Researcher: A tryptophan on a strand, next to a histidine, marks this site on a DUF3892 domain-containing protein from Hydrogenophaga. The target sequence is: MREFEVNCVTRLSRSGGHEQLTPVGHIANHWRLTRESVIRQVESGAEAYYTLDKASGERCYIRVVRETGHPPYLRTQRAGGWTDHLLALPECGRTCELVG

The starting nanobody is: EVQLQASGGGLVQPGGSLRLSCAASGIISNLHLMSWYRQAPGKQREVVATITRDGSTYYQDSVEGRFTISRDMAKNTVYLQMNSLKPEDTAVYFCNALKWREGLQIYWGQGTQVTVSS

Predicted complex (target, then binder):
């Protein structure tokens, strides 16, 4: 299974939480993916995506969260629990091409 | 599968120029991104320049104004024109391509050595 680092996000609203994060991407490699593309690849098992914890170098994998009455959204997970690393990432900006 | 062949490296004096070529085995208009990366001894591989499907270009700050990425669609080839070369540009240069097809498809070429010294 191929694994890709995510180090930037786009927020639909600057005050929004996880449900406002789409697309996500990689600044230095200049790509972005919609939330829907990430969900499809994660849930099919075709690809994994992760954020890096700067202090430890550990990978925090992106998971799909499904809650009744809400659209699915992305959140990171490390051993033993959820993390909010995606909310801390910078904006991808215009240099990131929307590829999927 | 796309195969990439990089060439054009060599030894050059500071202030000199080189042009790298990356020939692709497929039609490059079907690729979302093509990039040049470099890796200096003891350092991590880093992106130097990128050209998108629509022709937009992006550069690492340290090379902007000196390096130019371009492409020839008829030859399925991407170029990196490197001007005003500095010893800090010494590295193995790799070309890379990215295509989205039910996931990220990433292809790497063989490296070509660029050495800048007197």
């Amino acid at each position: 299974m191929r694994e890709f680092e995510v180090n930037c996000v786009t927020r639909l609203s600057r005050s929004g939480g996880h449900e406002q994060l789409t697309p996500v991407g990689h600044i230095a490699n200049h790509w972005r993916l919609t939330r829907e593309s990430v969900i499809r690849q994660v849930e099919s098992g075709a690809e994994a995506y992760y954020t890096l914890d700067k202090a430890s170098g550990e990978r925090c994998y992106i998971r799909v969260v499904r809650e009744t009455g809400h659209p699915p959204y992305l959140r990171t997970q490390r051993a033993g629990g959820w993390t909010d690393h995606l909310l801390a990432l910078p904006e991808c900006g215009r240099t990131c091409e929307l590829v999927g | 599968e796309v195969q990439l062949q990089a060439s054009g490296g060599g030894l050059v004096q500071p202030g000199g120029s080189l042009r790298l070529s990356c020939a692709a085995s497929g039609i490059i208009s079907n690729l979302h991104l093509m990039s040049w990366y470099r890796q200096a001894p003891g350092k991590q591989r880093e992106v130097v320049a990128t050209i998108t499907r629509d022709g937009s270009t992006y550069y690492q700050d340290s090379v902007e104004g000196r390096f130019t990425i371009s492409r020839d669609m008829a030859k399925n080839t991407v170029y990196l024109q490197m001007n005003s070369l500095k010893p800090e540009d010494t590295a193995v240069y790799f070309c890379n391509a990215l295509k989205w097809r039910e996931g990220l498809q990433i292809y790497w070429g063989q490296g070509t050595q660029v050495t800048v010294s007197s």

Modeller: Every structure and outcome here is computed, not measured. Numbering runs sequentially along each chain, without an antibody scheme. Edits are always in the binder, and the residues they touch are the target's.

Researcher: Take L33->D with L98->S. The CDR1 leucine rests on H30, the CDR3 leucine on W31 and V99. Does binding strengthen or weaken?

Modeller: It is predicted to weaken, and no reliable pose emerges. Both edits trade a hydrophobic side chain for a polar one, so either could be responsible.

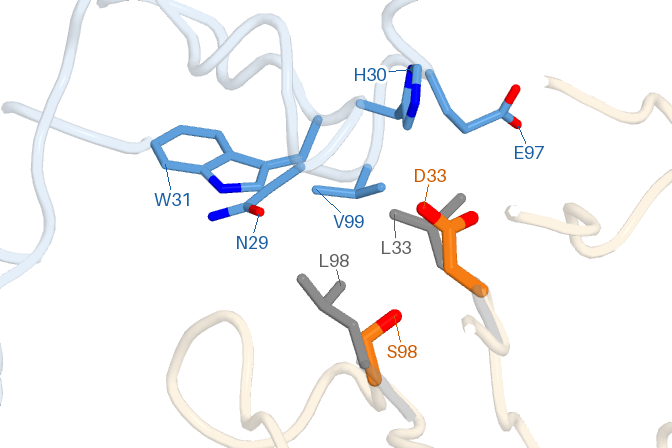
L33->D and L98->S laid onto the earlier pose near target H30, W31 and V99, with old side chains gray, new ones orange and target residues blue. Each close-up shows one of several predicted models, with close polar atoms joined by dashes; the description keeps to bonds found in a majority of the models.

Researcher: Y58 in CDR2 lies against H30 and T95, while G103 in CDR3 grazes R2, Q41 and E47. With Y58->F and G103->M, does the binder attach better?

Modeller: No, less well in the prediction, with no trustworthy placement. Losing the hydroxyl or crowding the glycine's position might explain it.

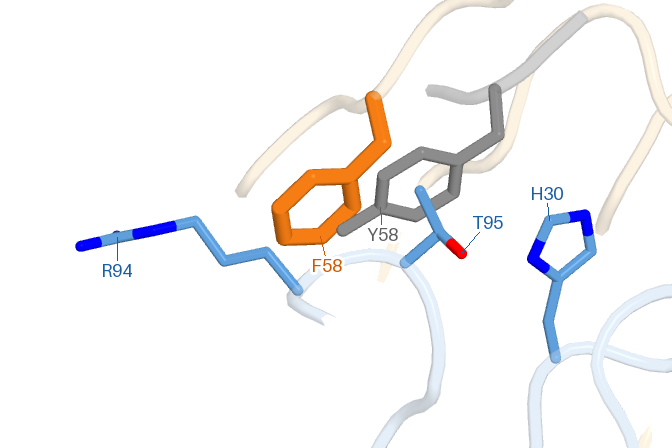
Y58->F beside target H30, R94 and T95.

Researcher: E102 hydrogen-bonds to Q41 through backbone. What would you expect from E102->Q?

Modeller: Expect roughly unchanged binding. Glutamine keeps that bond, so the charge seems unimportant. The starting sequence remains the working design.

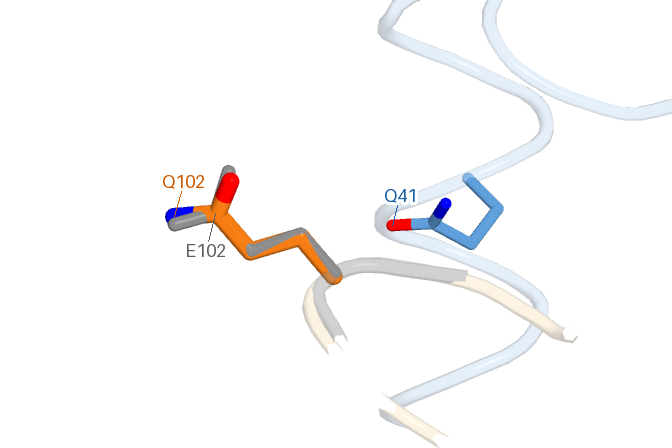
E102->Q beside target Q41.

Researcher: Does G103->N alone, at the glycine near R2, Q41 and E47, retain less affinity?

Modeller: Yes, predicted affinity falls, and the pose becomes uncertain. The loop may need glycine's small size or backbone freedom.

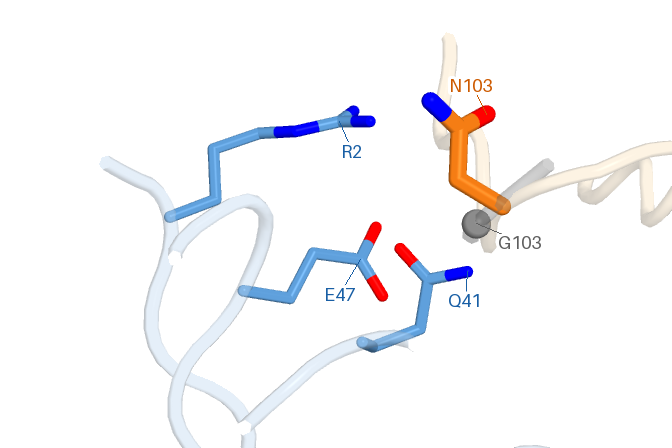
G103->N near target R2, Q41 and E47.

Researcher: W100 spans the target's L33, S37, Q41, V99 and G100. What happens with W100->Y?

Modeller: Predicted binding goes down, without a dependable pose. The smaller ring may cover this broad patch less well, at least in this design.

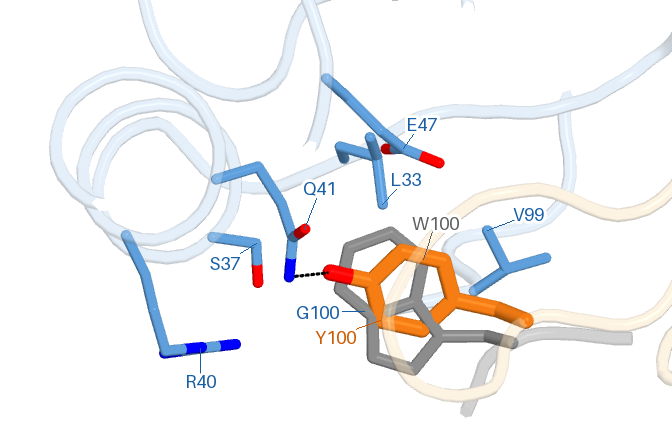
W100->Y among target L33, S37, Q41, V99 and G100.

Researcher: Does L33->K, replacing the binder leucine on H30, strengthen or weaken binding?

Modeller: It is predicted to weaken it, leaving the complex poorly defined. Both charges have now fared badly here, though aspartate came with another edit, suggesting a preference for nonpolar packing.

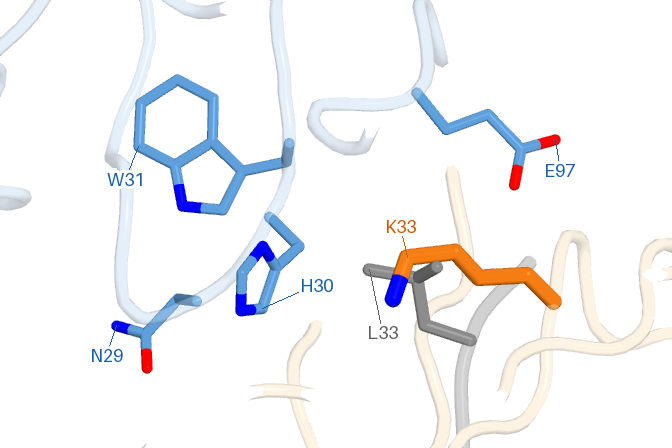
L33->K near target H30, W31 and E97.

Researcher: I106 sits against F4. Does the I106->L mutant attach better?

Modeller: No, about as before in the model. Leucine also meets F4, so either branched hydrocarbon seems adequate. The isoleucine stays.

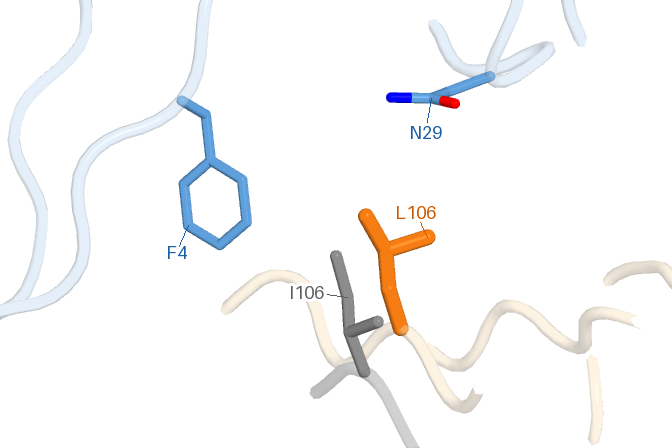
I106->L near target F4 and N29.

Researcher: T50 contacts H30, and G103 skims R2, Q41 and E47. What would you expect from T50->D with G103->L?

Modeller: Expect weaker binding, with no convincing pose. That fits the other glycine replacements, although a charge beside H30 could also contribute.

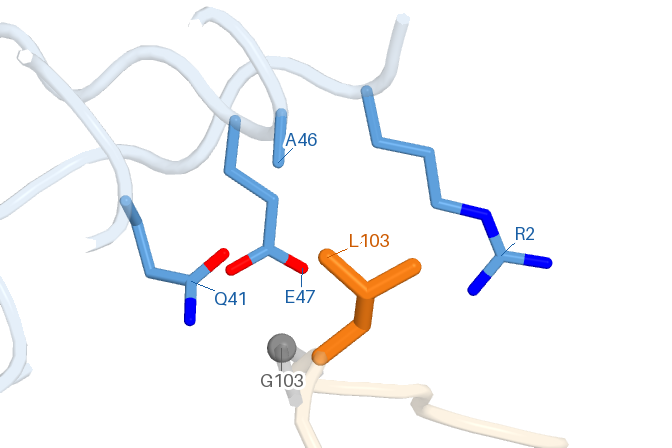
G103->L near target R2, Q41 and E47.

Researcher: T52 touches E97. L104 lies on the target's F4, W31 and L33, with backbone hydrogen bonds to R2 and E47. Does T52->S with L104->M retain less affinity?

Modeller: No, it is predicted to hold far more, and becomes the working design. Both positions keep their contacts, and binder L33 now reaches W31. Flexible methionine may fit the hydrophobic patch better, or the smaller serine may let CDR2 settle; their shares cannot be separated.

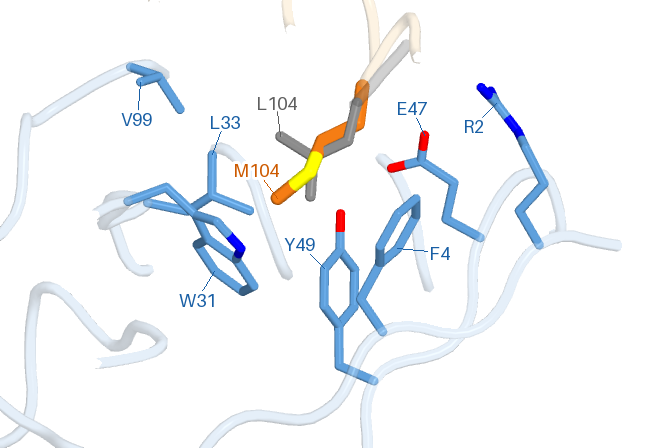
L104->M among target F4, W31 and L33, with R2 and E47.

Researcher: Q105 only brushes R2. What happens with Q105->N?

Modeller: Predicted binding goes up, so this edit is kept. The shorter amide still only brushes R2, and the contacts do not explain the gain.

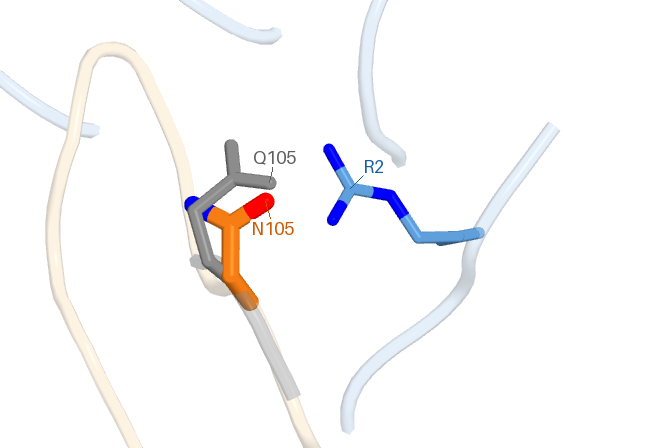
Q105->N beside target R2.

Researcher: M104 covers the patch around F4 and W31, while I106 now hardly reaches F4. Do M104->K and I106->M strengthen or weaken binding?

Modeller: They are predicted to weaken it greatly, and no credible pose remains. Burying lysine's charge among hydrophobic residues is the likely cost, though the second edit may share the blame.

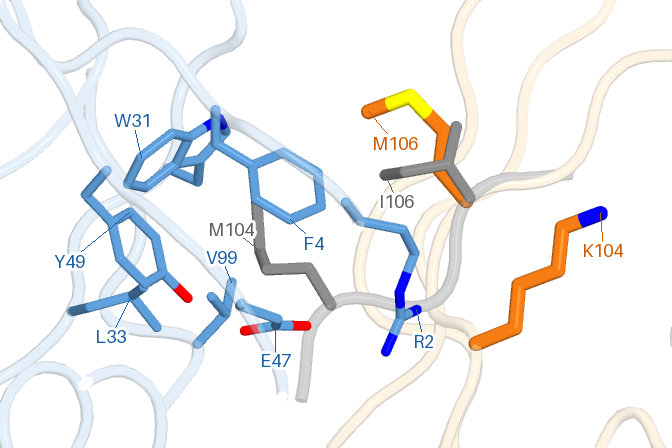
M104->K and I106->M laid onto the earlier pose near target F4, W31 and L33.

Researcher: H32 leans on V99, and S56 has no lasting target contact. With H32->N and S56->N, does the binder attach better?

Modeller: Yes, better in the prediction, and both edits join the working design. N32 still meets V99, while N56 gains a hydrogen bond to E97. An amide donating to that carboxylate is a plausible benefit, but neither edit appears alone.

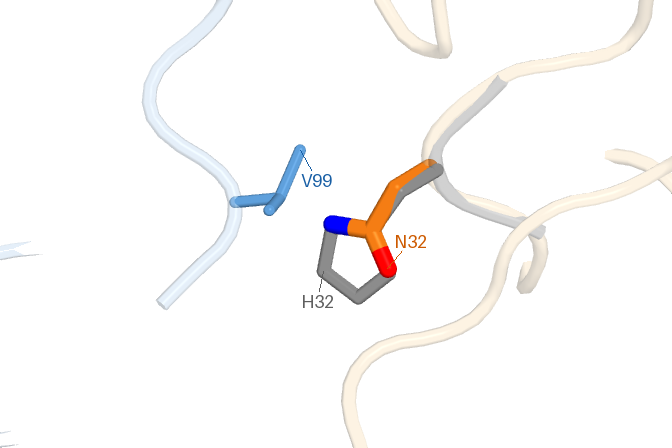
H32->N beside target V99.

Researcher: T50 rests on H30, and L98 on W31 and V99. What would you expect from T50->M with L98->F?

Modeller: Expect weaker binding. M50 adds contact with N29, but F98 loses W31, and binder L33 loses H30, E97 and V99. The larger side chains probably hold their neighbour away from the target.

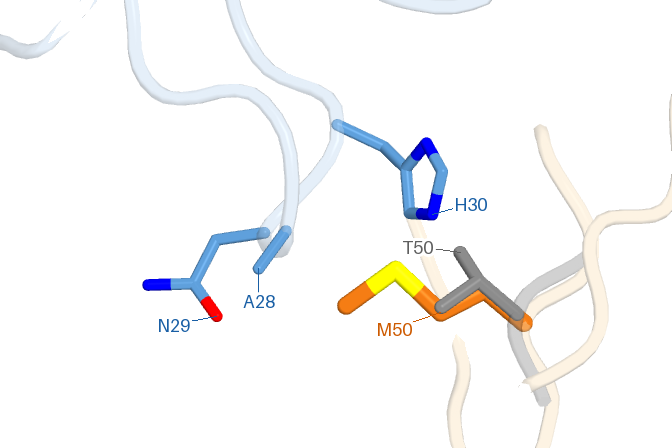
T50->M near target A28, N29 and H30.

Researcher: S52 touches E97. Y58 lies on H30, T95 and E97, and now hydrogen-bonds to E97. Does S52->F with Y58->W retain less affinity?

Modeller: Yes, less is predicted. F52 reaches H30, as do binder V47 and a new hydrogen bond from T50. However, W58 loses E97, and binder L33 loses E97 and V99. Those losses seem to outweigh the gains, even with D54 no longer near E97's like charge.

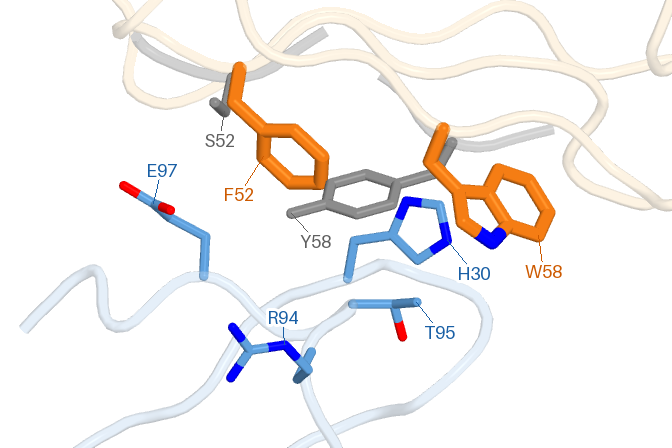
S52->F and Y58->W near target H30, T95 and E97.

Researcher: W100 still spans the target's L33, S37, Q41, V99 and G100. What happens with W100->Y in the current working design?

Modeller: Predicted binding stays about level, and tryptophan is retained. Tyrosine keeps the target's L33, V99 and G100 but gives up S37 and Q41, and E102's backbone bond disappears. The same edit hurt the starting design, so the improved interface may now tolerate less coverage.

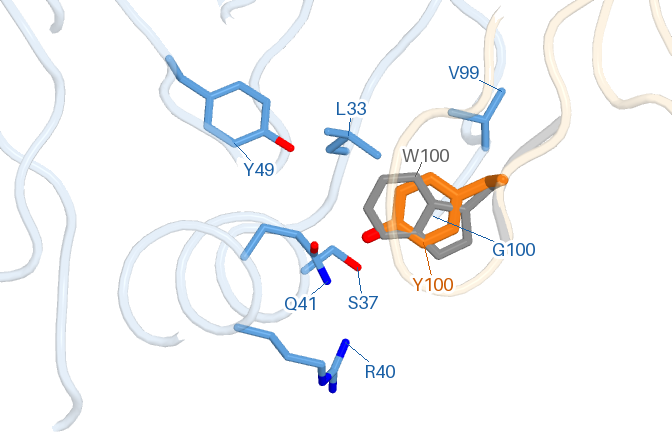
W100->Y near target L33, S37, Q41, V99 and G100.

Researcher: N56 hydrogen-bonds to E97, and N105 grazes R2. Do N56->F and N105->Y strengthen or weaken binding?

Modeller: They are predicted to weaken it. Y105 settles against R2, but F56 cannot donate a side-chain hydrogen bond and scarcely meets E97. The lost bond may matter more than the added packing.

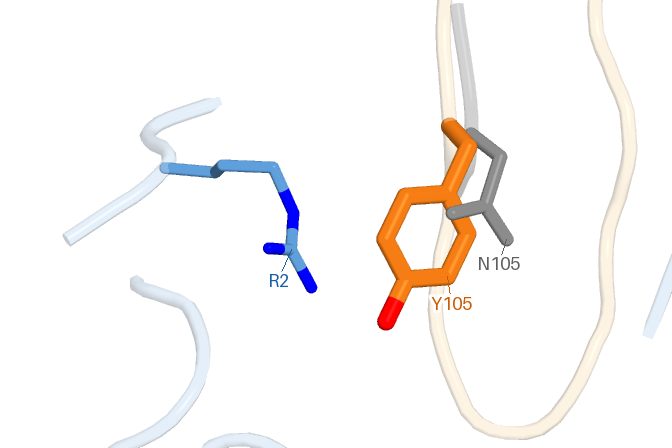
N105->Y beside target R2.

Researcher: W100 covers its patch from S37 to V99, and G103 lightly touches Q41 and E47. With W100->F and G103->N, does the binder attach better?

Modeller: No, far less well in the model. F100 keeps tryptophan's partners and N103 presses on E47, but the backbone bonds from E102 to Q41 and M104 to E47 vanish. Since G103->N also hurt alone, a distorted loop is a reasonable suspect, though phenylalanine may contribute.

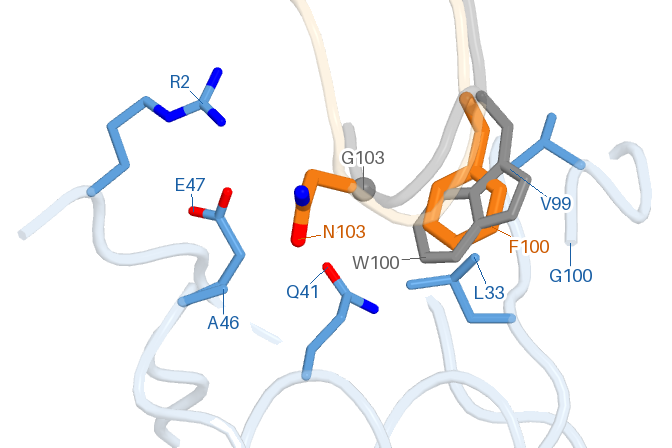
W100->F and G103->N near target L33, Q41, E47 and V99.

Researcher: Which design comes out best overall?

Modeller: The one carrying H32->N, T52->S, S56->N, L104->M and Q105->N. It is predicted to bind far better than the start, with a confidently modelled interface: EVQLQASGGGLVQPGGSLRLSCAASGIISNLNLMSWYRQAPGKQREVVATISRDGNTYYQDSVEGRFTISRDMAKNTVYLQMNSLKPEDTAVYFCNALKWREGMNIYWGQGTQVTVSS

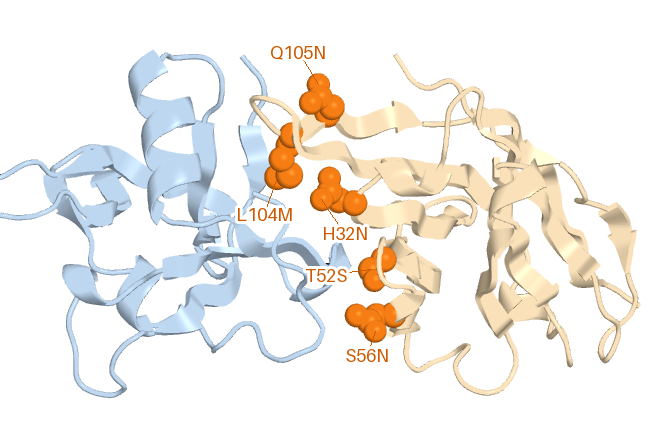
The whole final complex, with the target pale blue, the binder pale orange and side chains that differ from the start as orange spheres.

Researcher: What does this target want from a binder?

Modeller: The predictions favor uncharged, hydrophobic side chains over the target's F4, H30, W31 and V99: methionine at binder position 104 and leucines at 33 and 98. They favor a large aromatic at 100, with tryptophan the safest, and glycine at 103, which probably lets the CDR3 backbone bond to R2, Q41 and E47.

Around the target's E97, they favor hydrogen-bond donors, binder N56 and Y58, alongside small residues at 50 and 52. Asparagine is preferred at 105 for unclear reasons, while 102 and 106 accept conservative swaps. They argue against charge at 33 or 104, any side chain tried at 103, and added bulk that costs contact with W31 or E97, though much of this rests on paired edits.